# A nanobody against a helical face of a HEPN protein

An aspartate sits at the heart of this site on a bacterial HEPN domain-containing protein, projecting from a helix with polar neighbors on one side and hydrophobic ones on the other. Nothing here is measured: structures and binding effects alike are computational predictions.

Target sequence: MKDEAKTWLDQAEESLKDAEFLYNGSRYSMAVYCCHQALEKLLKGCIVQFANQLPPKSHNLDALARQTTLKFPEIWLEDLAEITRHFWRVRYPDFQRFVYTSKESVEPTYSKTQEVFIWIKQQLPH

Starting nanobody: DVQLQASGGGSVQAGGSLRLSCVASQNVSTFSITGWYRQVPGSQRERVALIVAGDPVYAGSVEGRFTISRDNAKNSIYLQMNNLKPEDSAVYYCRALRGRYYWGQGTQVTVSS

The two are predicted to dock like this:
């Protein structure tokens, strides 16, 4: 694995483990924030590793995924776009107070993040 | 870049207390997540306590015994460790998220029976 790609992967894994810790600690809006950050960092690492390019300054996971040269299921691109919308929503106090209030409200995002993360990581060389 | 310097480790008998300090080179109010990790040789680093949006979150093994706090005026993050147990013996690291994760150097905590 290229050194810069490994740096992105290490940062992504820290974000995923923070998401788990916060999800289990009932900090749901920040858990979703960390889910997004884990995938953003991982996708940026893939852009370095597979496309041999500098990653763009973007928070749009579906756009980043298209730049990796990896072939994602089309439904996952839609899931990544939805997770990107959650990233913006968690910044606003009303969403924090009224939307991200239970495990049930965030569990689909948390579970999808783990599924996609595992699949992407399996594509990376050692 | 963020530089973090952890201190306050030492040796103590079981049931004792220690206070760890972590001084940051950047304003600690800009950290989105910060906190303490620990590592026993041969094991993975584990989360001990985090501050997230000003609220603490603890590992189950330390809840009720450890208290994390932040002092913005001193650019510092603290871990008050009470009722220490031998299984709390580890190298303790502070960590901050400011766009990227930054780690401090470790400080050794040794709890004897």
């Amino acid at each position: 694995m290229k050194d810069e790609a490994k740096t992105w992967l290490d940062q992504a894994e820290e974000s995923l483990k923070d998401a788990e810790f916060l999800y289990n600690g009932s900090r749901y809006s920040m858990a979703v924030y960390c889910c997004h950050q884990a995938l953003e960092k991982l996708l940026k690492g893939c852009i370095v590793q597979f496309a041999n390019q500098l990653p763009p300054k973007s928070h749009n996971l579906d756009a980043l995924a298209r730049q990796t040269t990896l072939k994602f299921p089309e439904i996952w691109l839609e899931d990544l776009a939805e997770i990107t919308r959650h990233f913006w929503r968690v910044r606003y106090p009303d969403f924090q107070r009224f939307v991200y209030t239970s495990k049930e409200s965030v569990e689909p995002t948390y579970s999808k993040t783990q599924e996609v993360f595992i699949w992407i990581k399996q594509q990376l060389p050692h | 870049d963020v530089q973090l310097q952890a201190s306050g480790g030492g040796s103590v008998q079981a049931g004792g207390s220690l206070r760890l300090s972590c001084v940051a080179s950047q304003n600690v109010s800009t950290f989105s997540i910060t906190g303490w990790y620990r590592q026993v040789p041969g094991s993975q680093r584990e989360r001990v306590a985090l501050i997230v949006a000003g609220d603490p979150v603890y590992a189950g093994s330390v809840e009720g015994r450890f208290t994390i706090s932040r002092d913005n005026a001193k650019n510092s993050i603290y871990l008050q460790m009470n009722n220490l147990k031998p299984e709390d013996s580890a190298v303790y690291y502070c960590r901050a998220l400011r766009g990227r994760y930054y780690w401090g150097q470790g400080t050794q905590v040794t709890v004897s029976s």

Numbering is sequential along each chain, not by an antibody scheme, and mutations always belong to the binder.

That aspartate, target Asp18, and its neighbor Glu14 form salt bridges with binder Arg47 in the framework and Arg95 in the CDR3 loop. Binder Tyr37 and Tyr101 also hydrogen-bond to Asp18. Alongside, the binder's CDR2 loop lays Leu50, Val52 and Val57 across target Phe21, Leu22, Arg27 and Met30. This design is the first running best.

## The acidic patch

The first variant pairs D55Q in CDR2 with Y101F in CDR3, and predicted affinity falls. Gln55 gains contact with target Met30, but Phe101 lacks the hydroxyl that bonded to target Ser15 and Asp18. That loss may matter in this setting, though the mutations cannot be separated.

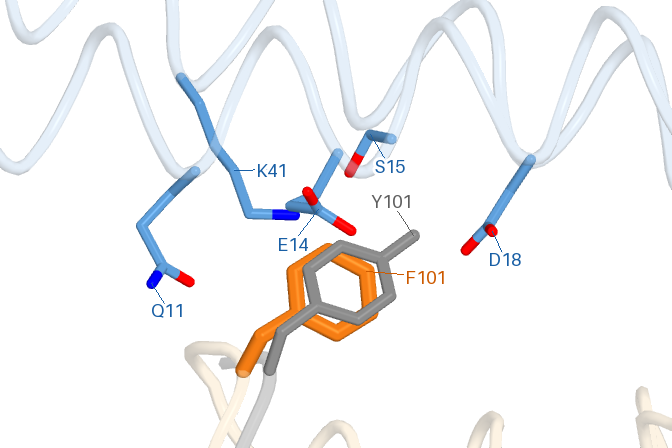
Y101F is shown with the old side chain in gray, the new in orange, and target Gln11, Glu14, Ser15 and Asp18 in blue. Each close-up shows one of several predicted models, with close polar atoms joined by dashes; the text counts only contacts that most of the models share.

With I33K in CDR1 plus R95N and Y101P in CDR3, predicted affinity stays about level. The salt bridges of Arg95 disappear, as do the hydrogen bonds of binder Tyr101 and Tyr37. Lys33 forms a new salt bridge with target Asp18, which may compensate. The starting design remains the running best.

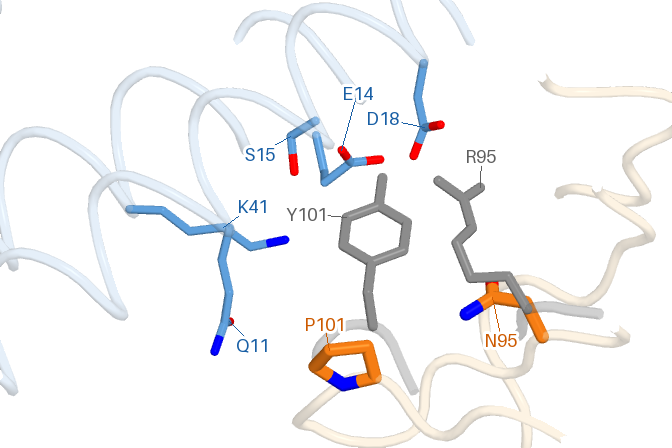
Y101P and R95N appear beside target Gln11, Glu14, Ser15 and Asp18.

## CDR2 and the hydrophobic patch

A53F, in CDR2, has a positive predicted effect. Alanine makes no lasting contact, whereas phenylalanine reaches target Tyr33, plausibly burying surface between the rings. Binder Ser32 now also touches and hydrogen-bonds to that tyrosine, and the backbone of binder Gly99 bonds to target Lys41. This variant becomes the running best.

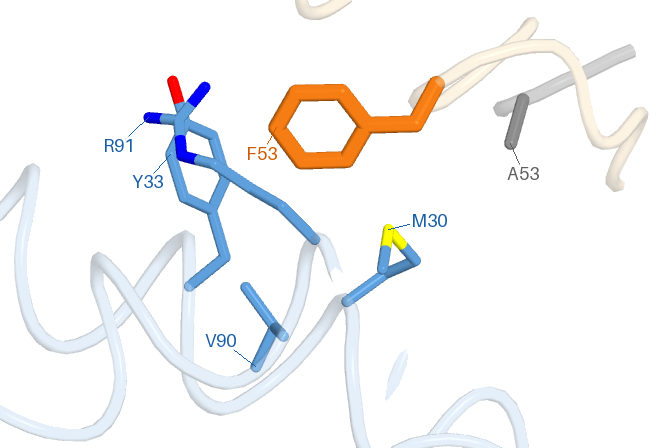
A53F is shown among target Met30, Tyr33, Val90 and Arg91.

Combining L50V and Y58F in CDR2 is computed to be unfavorable. Val50 keeps leucine's contact with target Phe21 and adds Leu22, while either ring at position 58 only grazes Phe21. The contacts do not explain the decline.

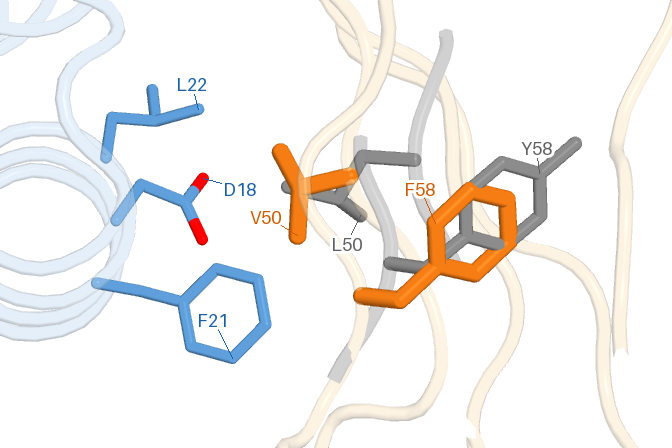
L50V and Y58F appear with target Asp18, Phe21 and Leu22.

Predicted affinity also falls with L50F and Y101F. Phe50 covers target Phe21 and Leu22, but the binder shifts, and its Ser32 leaves target Tyr33. Phe101 rests against target Asp18 without any of tyrosine's hydrogen bonds. The bulkier residue 50 may force the shift, although either mutation could contribute.

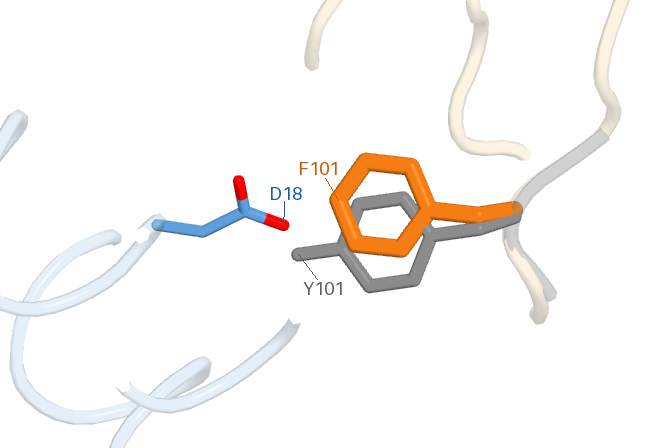
Y101F is shown near target Asp18, with the old binder laid onto the new pose.

For L50E with V57G, the predicted effect is strongly negative. The binder adopts a different pose, with Glu50 paired to target Arg27 instead of covering Phe21. Gly57 loses valine's contacts with target Phe21, Leu22 and Arg27. A salt bridge seems a poor exchange for this hydrophobic cover.

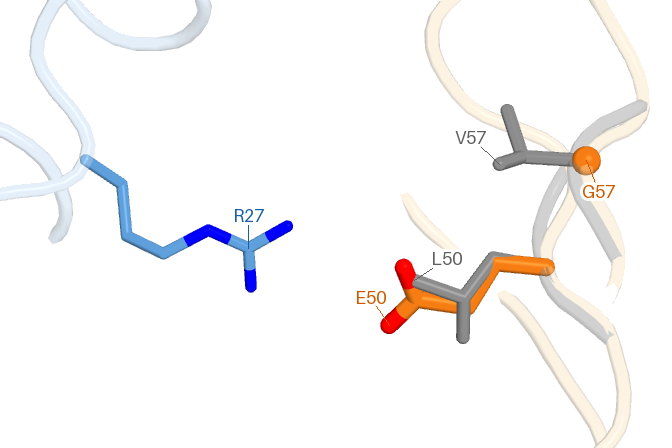
V57G and L50E appear with target Arg27, the old binder overlaid on the new pose.

S32D and I33M in CDR1, together with V52K, are computed to be unfavorable. Met33 reaches target Asp18, Leu22 and Met30, but Lys52 gives up valine's contact with Leu22 and brings charge to a nonpolar surface. Asp32 loses serine's hydrogen bond to target Tyr33, and binder Phe53 leaves that ring too. These costs apparently outweigh the new packing.

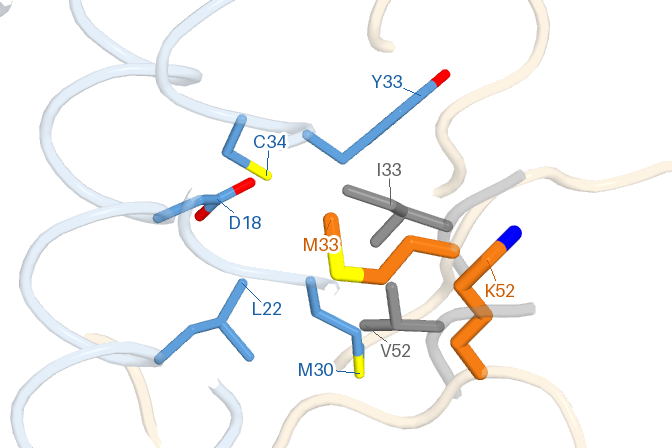
I33M and V52K are shown with target Asp18, Leu22, Met30 and Tyr33.

V57G alone leaves predicted affinity essentially unchanged. Valine's packing against target Phe21, Leu22 and Arg27 fades, while binder Leu50 picks up target Asp18 and Leu22. The valine thus looks dispensable, which points to L50E, alone or in combination, as the earlier liability. The glycine is not carried forward.

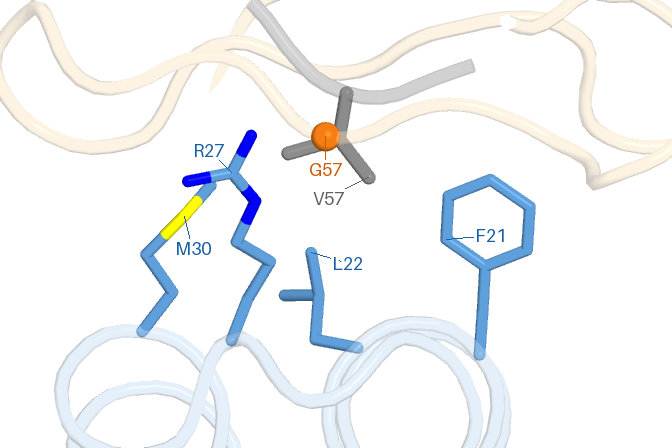
V57G appears beside target Phe21, Leu22, Arg27 and Met30.

When S32A joins P56Y and A59F in CDR2, predicted affinity falls sharply. No reliable pose emerges, so the new contacts are unknown. Alanine cannot supply serine's side-chain bond to target Tyr33, and replacing the rigid Pro56 might disturb its backbone bond to target Arg27.

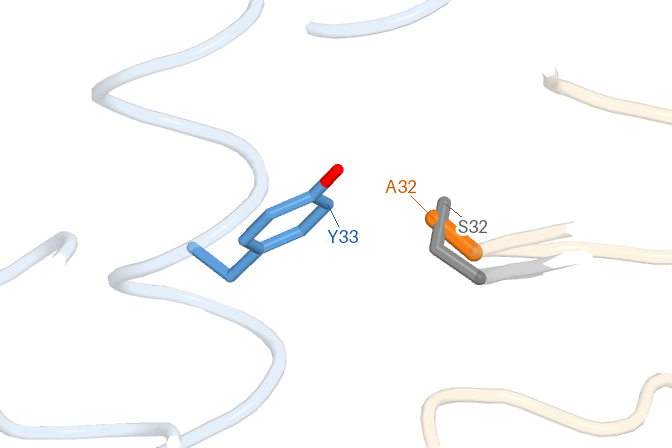
S32A is shown with target Tyr33.

The CDR2 pair F53Y and D55M has a negative predicted effect. The ring at 53 moves from target Tyr33 to Met30, and the hydrogen bonds from binder Ser32 and Gly99 vanish. Met55, like the aspartate, only brushes target Arg27. Undoing the contacts that arrived with A53F is a likely cause.

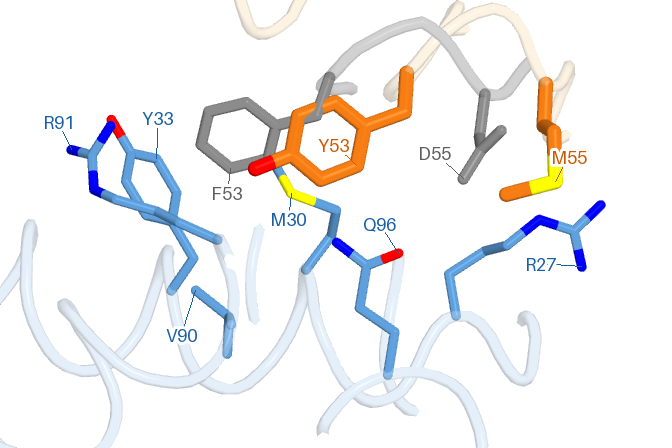
F53Y and D55M appear among target Arg27, Met30, Tyr33 and Val90.

## CDR2 and CDR3 across the site

L50R with L97M in CDR3 is computed to be highly unfavorable. The binder cannot be placed with confidence. In the running best, Leu97 lies at the margin near target Tyr33 and Lys41, while Leu50 sits against target Phe21, so a long, charged side chain at 50 is the likelier culprit.

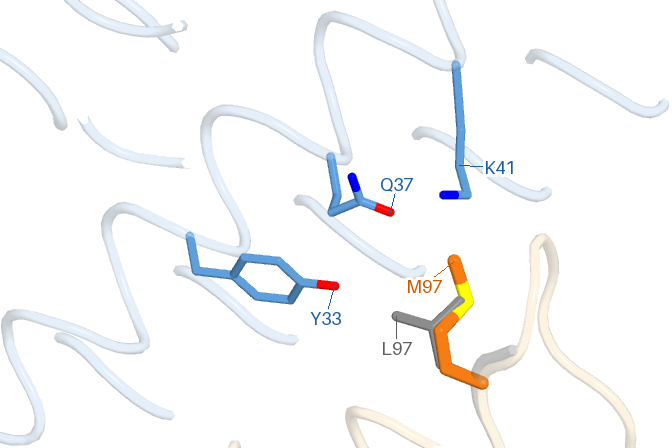
L97M is shown near target Tyr33, Gln37 and Lys41, with the variant laid onto the earlier design's pose.

Predicted affinity falls steeply with V52I, R95S and Y101N. Again the pose is too uncertain to read. Isoleucine adds bulk where valine meets target Leu22 and Met30, and shortening both Arg95 and Tyr101 probably strips partners from the target's acidic patch, this time with no new lysine to compensate.

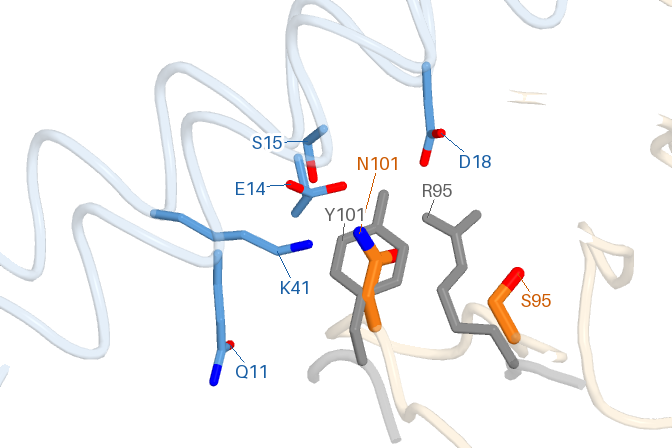
Y101N and R95S appear with target Gln11, Glu14, Ser15 and Asp18.

With V57A and L97E, predicted affinity rises. Glu97 forms a salt bridge with target Lys41, which leucine hardly reached. Ala57 eases away from the hydrophobic patch as binder Leu50 gains target Leu22 and binder Ala59 gains target Phe21. Charge pairing is an attractive explanation, but neither mutation is tested alone. Both enter the running best.

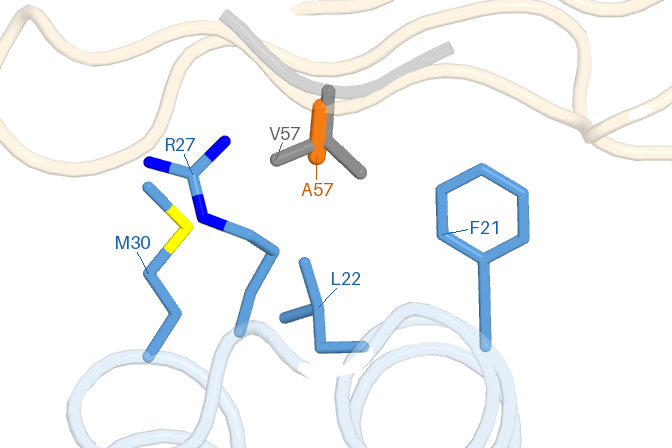
V57A is shown beside target Phe21, Leu22, Arg27 and Met30.

The predicted effect of S32V, Y58D and R100Y, one in each CDR, is negative. Val32 still touches target Tyr33, Asp58 stays at the fringe of target Phe21, and Tyr100 settles against target Thr7 and Gln11, which arginine only skimmed. Nothing in these contacts accounts for the loss.

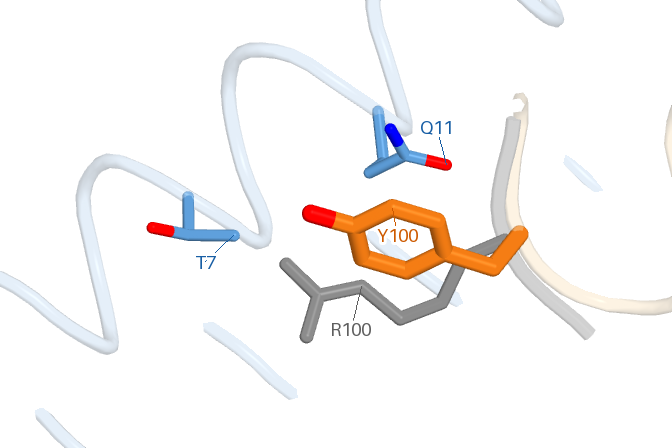
R100Y appears with target Thr7 and Gln11.

L50Y by itself is computed to be strongly unfavorable. Tyrosine keeps target Phe21 and gains a hydrogen bond to Asp18, but loses Leu22, and binder Arg47 no longer packs against Asp18. The large ring probably crowds a polar network that is already well supplied, so an extra hydrogen bond need not help.

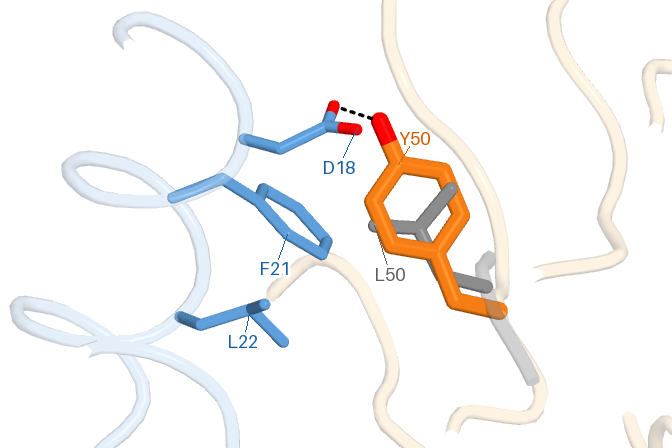
L50Y is shown with target Asp18, Phe21 and Leu22.

Together, V52A, F53W and Y101F have a positive predicted effect. Ala52 retains target Met30, and Trp53 spans target Tyr33 and Val90, where phenylalanine met Tyr33 and Arg91. Binder Ile33 gains target Cys34, and the backbone of binder Asp55 bonds to target Arg27. Phe101 keeps its packing but loses the bonds to target Ser15 and Asp18.

A small residue beside a larger ring may seat CDR2 better. Since Y101F also occurs in two unfavorable variants, it may simply be tolerated here. All three mutations join the running best.

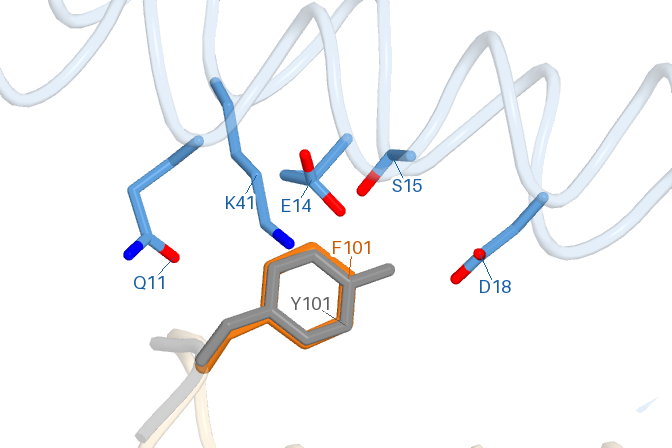
Y101F appears beside target Gln11, Glu14, Ser15 and Asp18.

## The polar contacts of the loops

D55W, G99S and F101L make predicted affinity fall. Trp55 lies against target Arg27 and Gln96 but lacks the backbone bond to Arg27, and Ser99 remains peripheral. Leu101 loses target Ser15, and binder Arg95 loses its bridge to target Glu14. A new bridge from binder Arg100 to target Glu4 apparently cannot make up the difference.

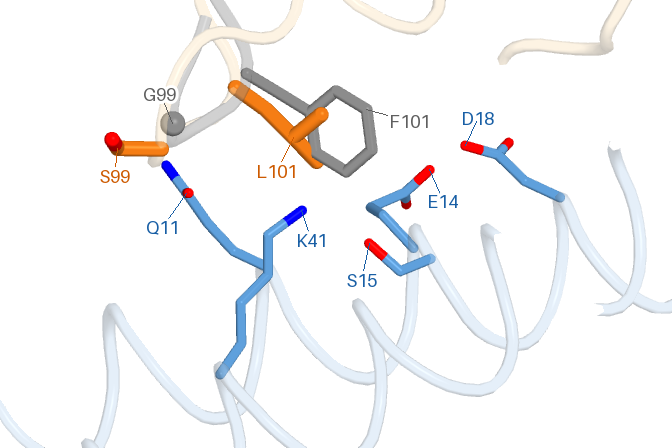
F101L and G99S are shown with target Gln11, Glu14, Ser15 and Lys41.

The single mutation R95I is computed to be unfavorable. Isoleucine finds no lasting partner, and arginine's salt bridges to target Glu14 and Asp18 are gone, although binder Phe101 now touches Asp18. This is the cleanest evidence that a positive charge here helps predicted binding.

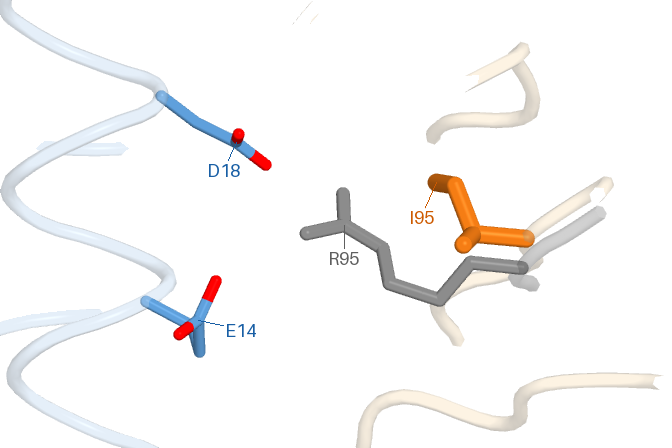
R95I appears opposite target Glu14 and Asp18.

For D55E with R95N, the predicted effect is large and negative. Asn95 likewise loses the bridges to the acidic patch. Glu55 trades a backbone bond to target Arg27 for a salt bridge, and binder Ile33 leaves target Cys34. The earlier, neutral variant containing R95N had Lys33 as a substitute charge, which may explain the contrast.

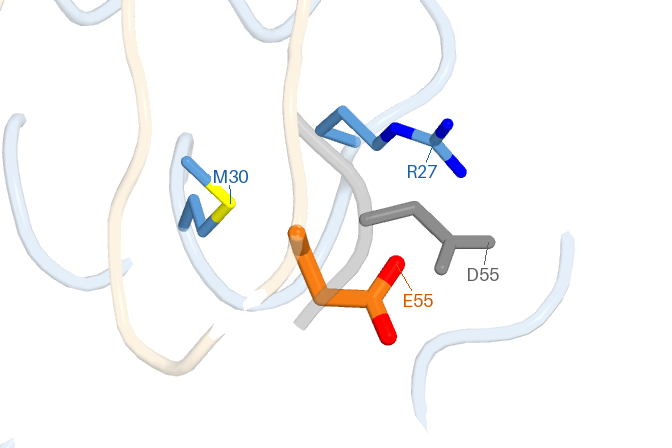
D55E is shown with target Arg27 and Met30.

## The whole interface

The overall best design carries V52A, A53W (by way of phenylalanine), V57A, L97E and Y101F. Its predicted affinity is far above that of the starting nanobody, and its interface is modelled with confidence.

Final sequence: DVQLQASGGGSVQAGGSLRLSCVASQNVSTFSITGWYRQVPGSQRERVALIAWGDPAYAGSVEGRFTISRDNAKNSIYLQMNNLKPEDSAVYYCRAERGRFYWGQGTQVTVSS

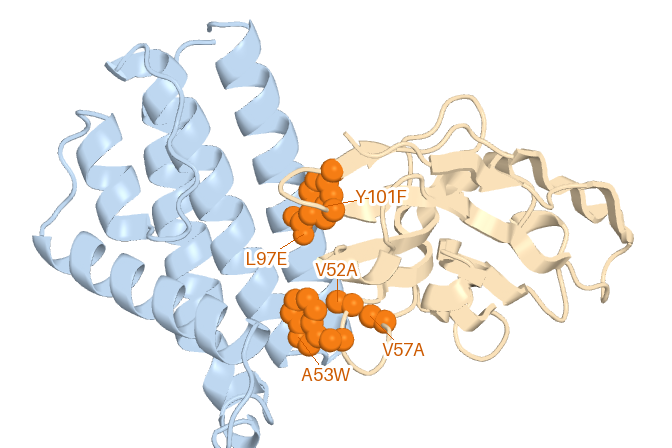
The final complex shows the target in pale blue and the binder in pale orange, with side chains that differ from the start as orange spheres.

The predictions favor positive charge facing target Glu14 and Asp18, supplied by binder Arg47 and Arg95 and supported by a hydrogen bond from binder Tyr37, though positions 37 and 47 are never varied. They also favor an aromatic ring at binder 101 along target Gln11, Glu14 and Ser15, and probably a carboxylate at 97 opposite target Lys41.

Over the hydrophobic patch, they favor leucine at binder 50 against target Phe21 and Leu22, and phenylalanine or tryptophan at 53 against target Tyr33, with binder Ser32 bonding to the same tyrosine. Positions 52 and 57 can be small, while the CDR2 backbone engages target Arg27.

They argue against removing binder Arg95 without a substitute charge, pulling the ring at 53 off target Tyr33, or replacing binder Leu50, where every variant with a smaller, aromatic or charged residue fares worse. New contacts at the edges seldom offset those changes in predicted affinity.